# Fitting a minibinder to a prevent-host-death family protein

This site asks a binder to cover a broad, largely hydrophobic surface, pair with an exposed strand edge and accommodate scattered charges. The target is a bacterial prevent-host-death family protein, and the binder has 71 residues.

Target sequence: MDTFSVRDLRERTGELIHDAEAGKLSLITKHGRPVFLAIPFTDELIEFGLRPALAIHLYKEGVLTLAKAAKLSGESLEGFIATLSKLGISVIQYTIKDVDEELKDFE

Starting binder: RLEALGFPAKVVTSDELPDELEKQLETGEVDVIVVKDKGKPKAVLLFPDPSNPEDRKEFKRIAKELLKKAQ

Structures and binding changes alike are computational predictions, unconfirmed by measurement. Each step makes substitutions in the running best binder, initially the starting design.

## Step 1: K42->R

The K42->R form is predicted to grip the target about as tightly as the running best. On binder strand 3, arginine keeps lysine's packing against target I17, its salt bridge to target E21 and its backbone hydrogen bond to target F41. Either long cation appears to serve, and lysine stays.

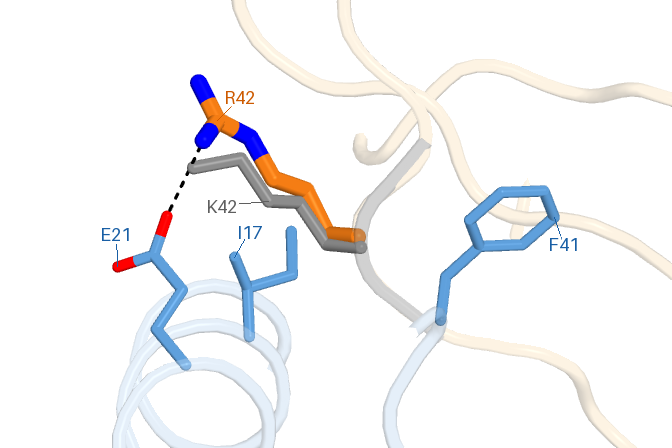
K42->R beside target I17, E21 and F41, with the old side chain gray, the new one orange and target residues blue. The close-ups each come from a single predicted structure, whose polar contacts are dashed; only those that persist from model to model count as bonds in the text.

## Step 2: L5->M

The L5->M variant is likely, by prediction, to bind about as well as the running best. In the binder's opening loop, leucine rests against target L45, whereas the more flexible methionine only grazes target L50. That difference seems to matter little, and leucine stays.

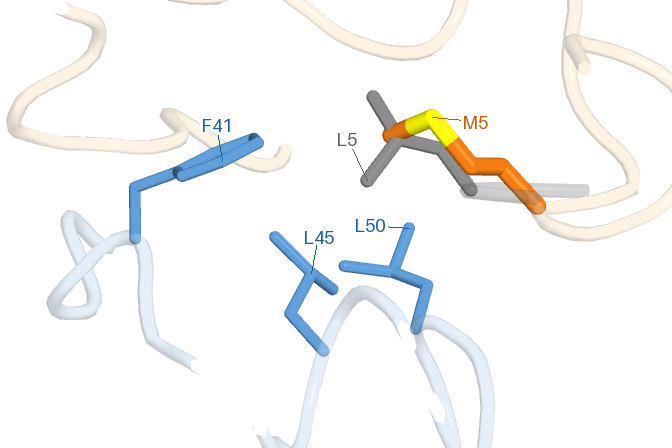
L5->M with target F41, L45 and L50.

## Step 3: P18->F

The P18->F variant should, as modelled, bind more tightly than the running best. On binder helix 1, proline touches target L9 and R10, and phenylalanine also reaches target V6. Binder L17 gains target T13, while binder D19 loses its salt bridge to target R10. Broader nonpolar coverage plausibly outweighs that loss. F18 is carried forward.

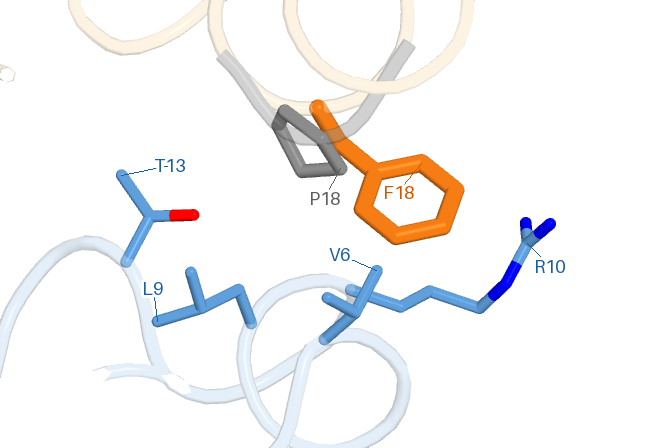
P18->F with target V6, L9, R10 and T13.

## Step 4: E58->Y

Carrying E58->Y, the design is predicted to be a weaker binder than the running best. Glutamate on binder helix 2 forms a salt bridge with target R51 and touches target L72. Tyrosine contacts both and adds target L54, but that packing apparently cannot replace the charge pair. Glutamate stays.

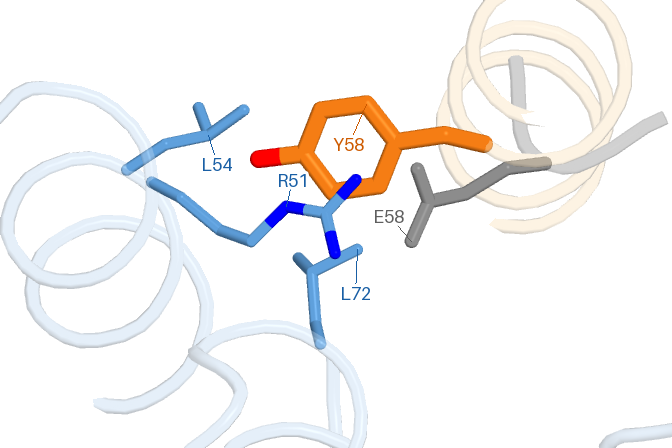
E58->Y with target R51, L54 and L72.

## Step 5: S14->A, F59->M and E65->T

Predicted binding after S14->A, F59->M and E65->T is worse than that of the running best. On binder helix 1, A14 settles against target T13, which serine only brushes. On helix 2, M59 trades the ring's contacts with target P34, V35, F36 and L37 for target L54, and T65 gives up target L64 to graze target V63. Losing the ring is a plausible cause, though the substitutions are not separated. None is kept.

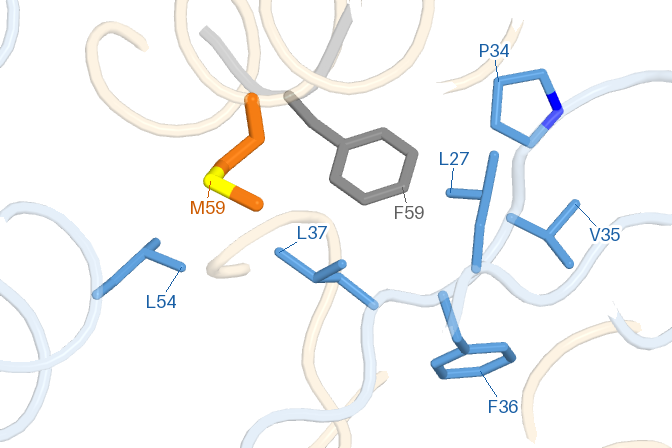
F59->M with target L27, P34, V35, F36, L37 and L54.

## Step 6: L17->T

The L17->T variant's affinity is estimated to be far lower than that of the running best. Leucine on binder helix 1 lies against target T13, while threonine finds no lasting partner. Binder F18 also loses target R10, and binder L21 loses target F36. Short, polar and less suited to helices, threonine may unsettle this whole segment. Leucine stays.

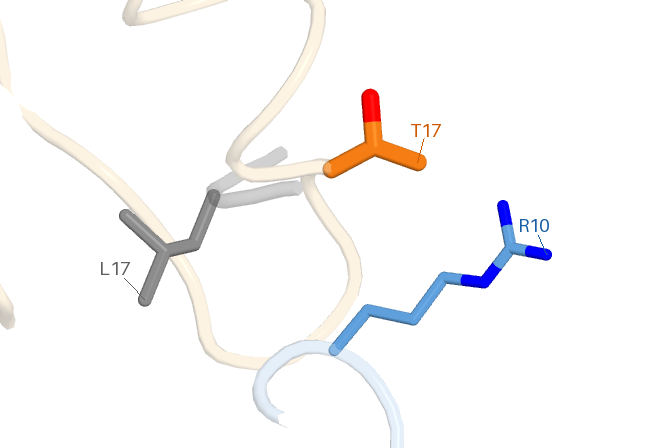
L17->T with target R10, the old binder overlaid on the new pose.

## Step 7: P41->L

The P41->L form is predicted to grip the target about as tightly as the running best. Both nonpolar residues meet target F41 from binder strand 3, so leucine finds no new partner. Elsewhere, binder E65 gains a salt bridge to target K68 as binder K69 loses a hydrogen bond to the backbone of target E61. Proline stays.

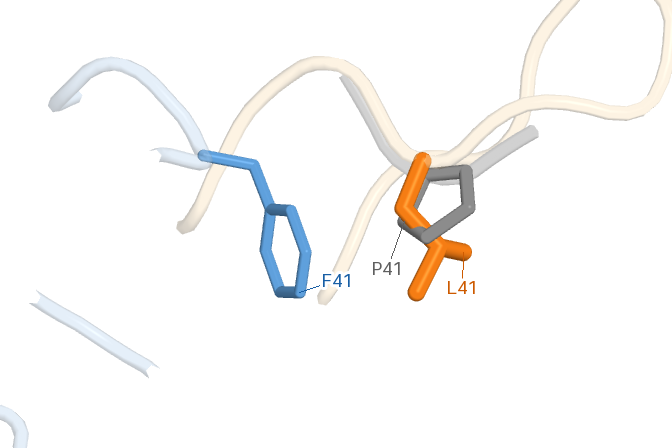
P41->L with target F41.

## Step 8: F7->I

The F7->I variant is expected to bind about as well as the running best. Phenylalanine in the binder's opening loop leans on target L50, while isoleucine makes no persistent contact. The ring therefore seems to bring little net benefit. The substitution is not kept.

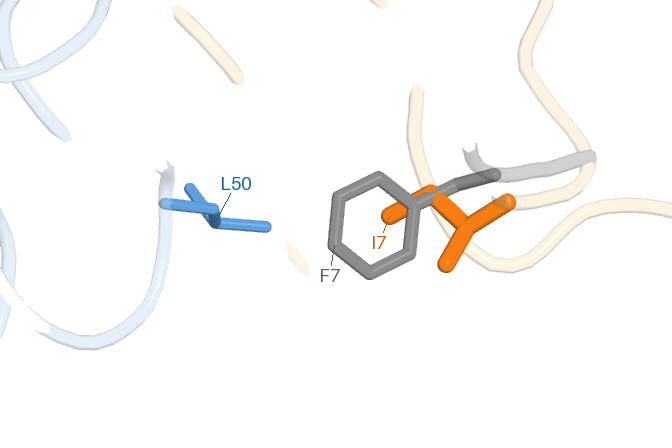
F7->I with target L50.

## Step 9: F18->A

The F18->A variant should, as modelled, bind less tightly than the running best. Alanine on binder helix 1 still touches target L9 and R10 but falls short of target V6. The salt bridge from binder D19 to target R10 returns without making up the difference. This resembles the proline arrangement and suggests that the ring's reach matters. Phenylalanine stays.

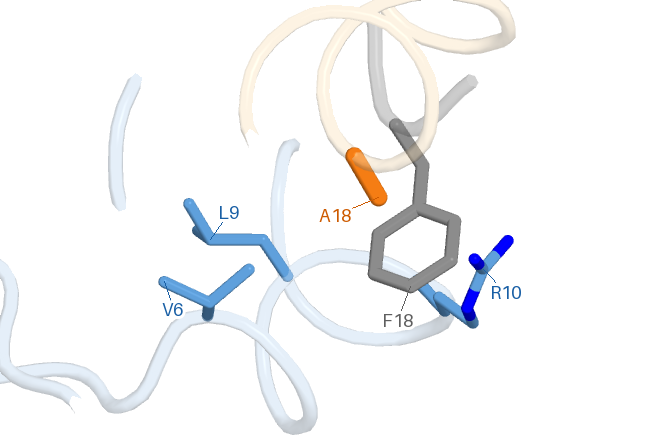
F18->A with target V6, L9 and R10.

## Step 10: R1->L, L21->V and D37->H

Carrying R1->L, L21->V and D37->H, the design is predicted to be a stronger binder than the running best. Binder position 1 has no stable target contact in either form. On helix 1, V21 keeps target F36 and adds target L9. On strand 2, H37 keeps target I17 and removes a negative charge near target E21. Better fit or reduced repulsion could contribute, but this step cannot assign credit. All three are carried forward.

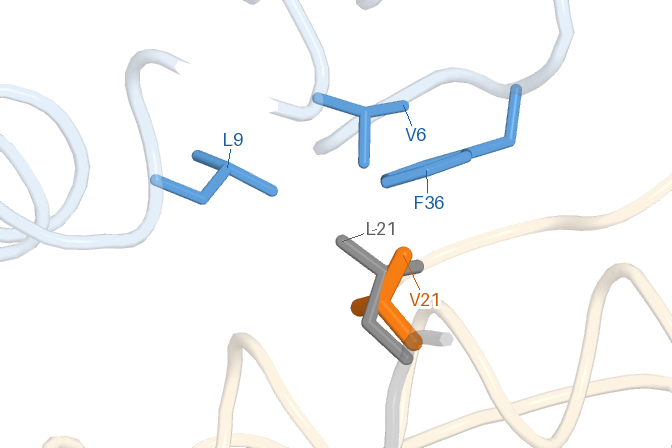
L21->V with target V6, L9 and F36.

## Step 11: V21->I, L45->Y and F59->W

Computed binding after V21->I, L45->Y and F59->W is far worse than that of the running best. Binder I21 exchanges target L9 for V6, and Y45 on strand 3 exchanges target F36 for L16 and I28. On helix 2, W59 loses phenylalanine's hold on target P34 through L37, and neighbouring E58 loses its salt bridge. Three larger side chains may overfill a close-fitting surface, though their shares are unknown. None is kept.

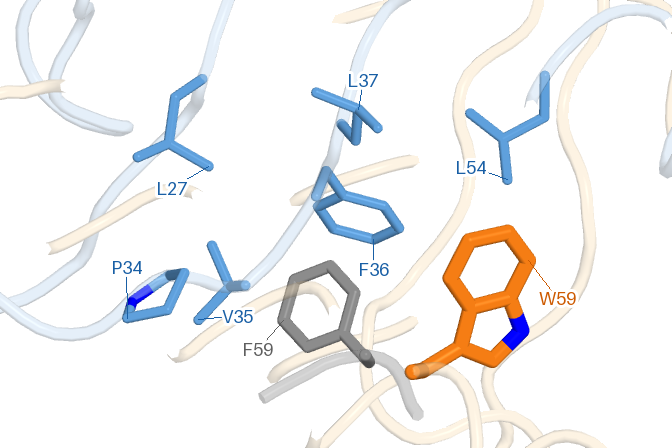
F59->W with target L27, P34, V35, F36, L37 and L54.

## Step 12: F18->Y

The F18->Y variant's affinity is estimated to be close to that of the running best. Tyrosine covers target V6, L9 and R10 from binder helix 1, just as phenylalanine does. The shared ring appears to do the work, with no evident benefit from the hydroxyl. Phenylalanine stays.

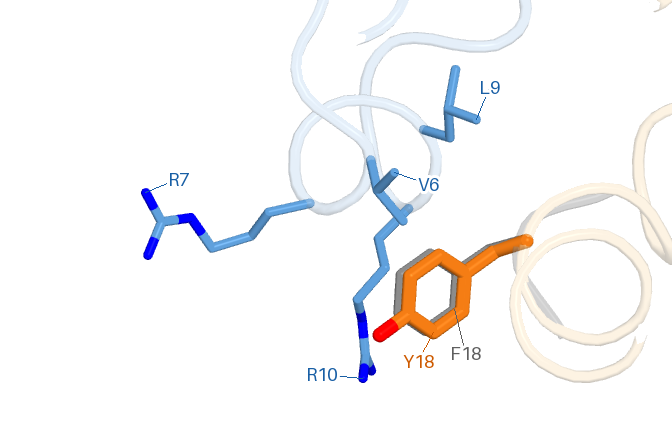
F18->Y with target V6, R7, L9 and R10.

## Step 13: L45->R, L46->K and L66->A

The form with L45->R, L46->K and L66->A is predicted to grip the target far less tightly than the running best. On binder strand 3, L45 covers target F36 and A38, while L46 contacts target I39, L50 and L54 and pairs with the backbone of target L37. On helix 2, L66 meets target M1, L58 and V63.

The variant cannot be placed reliably, so its contacts are unknown. Adding two charges and shortening a leucine probably spoils the hydrophobic match. All three leucines stay.

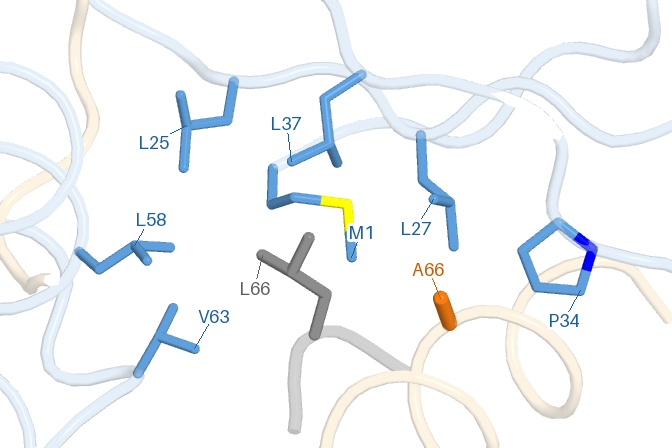
L66->A with target M1, L25, L27, P34, L37, L58 and V63, the variant overlaid on the earlier design's pose.

## Step 14: L67->R

The L67->R variant is expected to bind about as well as the running best. On binder helix 2, arginine preserves leucine's contact with target L27, adds target P34 and hydrogen-bonds to the backbone of target G32. The cost of partly desolvating a charge may offset these additions. Leucine stays.

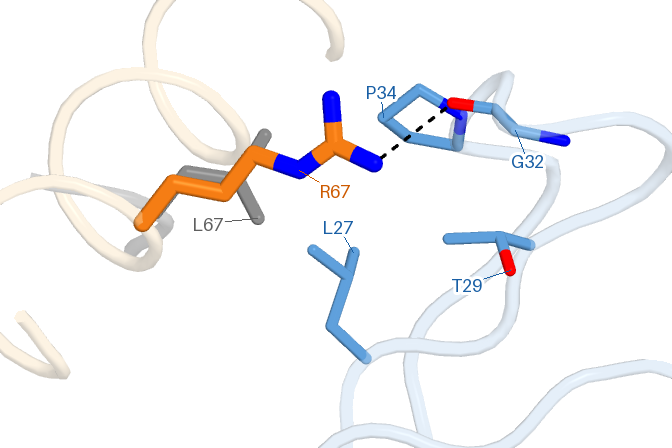
L67->R with target L27, T29, G32 and P34.

## Step 15: H37->D

The H37->D variant should, as modelled, bind about as well as the running best. Either residue on binder strand 2 lies against target I17. This reversal suggests that histidine contributes little to the gain in step 10, leaving R1->L and L21->V as unseparated candidates. Histidine stays.

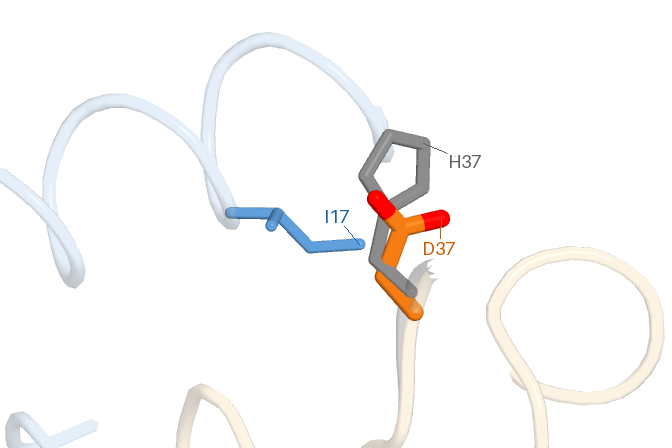
H37->D with target I17.

## Step 16: L66->E

Carrying L66->E, the design is predicted to be a far weaker binder than the running best. Leucine on binder helix 2 sits among target M1, L58 and V63, of which glutamate retains only M1. The salt bridge to target R51 also passes from binder E58 to D55. A carboxylate is costly to bury among nonpolar groups, which probably explains the drop. Leucine stays.

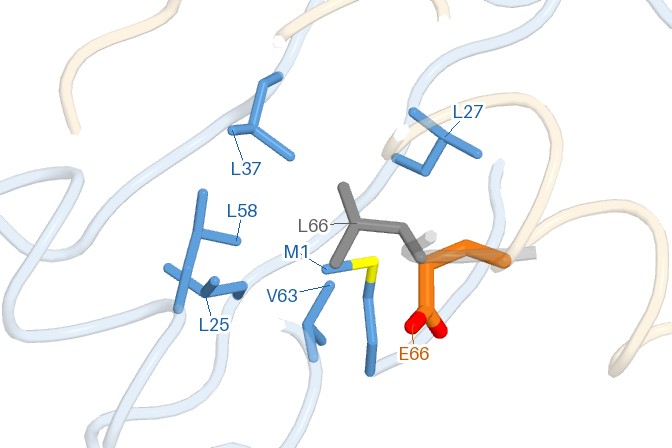
L66->E with target M1, L25, L27, L37, L58 and V63.

## Step 17: F7->G

Predicted binding after F7->G is better than that of the running best. Glycine gives up the ring's contact with target L50, but binder L2 now lies against target L50, R51 and L54. Isoleucine at position 7 also loses the contact, without a gain, so glycine's small size or backbone freedom may be what lets the loop resettle. G7 is carried forward.

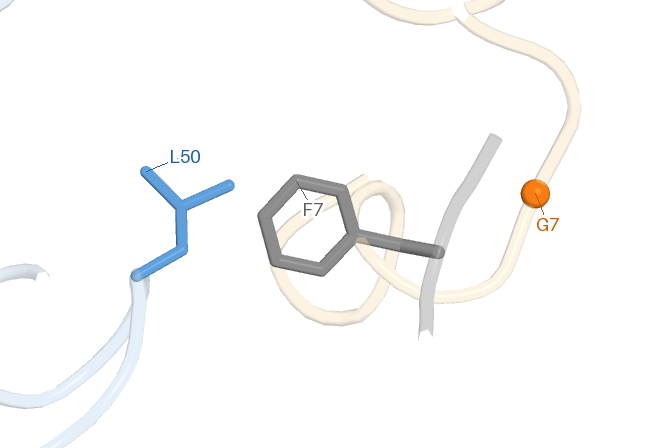
F7->G with target L50.

## The resulting design

The overall best carries R1->L, F7->G, P18->F, L21->V and D37->H. It is predicted to bind far better than the starting design, and its interface is modelled with confidence.

Final binder: LLEALGGPAKVVTSDELFDEVEKQLETGEVDVIVVKHKGKPKAVLLFPDPSNPEDRKEFKRIAKELLKKAQ

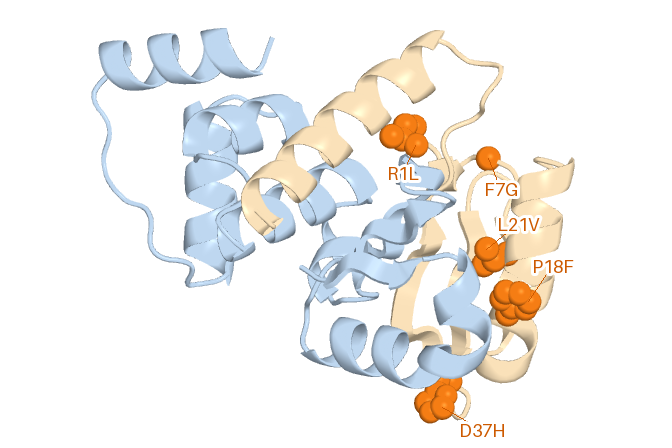
The whole final complex, with the target pale blue, the binder pale orange and side chains that differ from the start as orange spheres.

## What this target wants

The predictions favor a paired strand flanked by hydrophobic helix faces. Binder K42, V44 and L46 make backbone hydrogen bonds to target F41, I39 and L37, respectively. Helix 1 does best with leucine at 17 and an aromatic ring at 18 that spans target V6, L9 and R10. Helix 2 does best with leucine at 66 and with glutamate at 58 opposite target R51. Glycine at binder position 7 appears to let L2 reach the target helix bearing R51 and L54.

Binder V21, L45, L46 and F59 also look well suited, although that evidence comes only from combined substitutions. Binder positions 5, 37, 41, 42 and 67 tolerate the alternatives tried.

The predictions argue against threonine at binder position 17, a small residue at 18, trading the salt bridge at 58 for packing, and a carboxylate at 66. More tentatively, they discourage charges at 45 and 46 and replacing phenylalanine at 59 with methionine or tryptophan.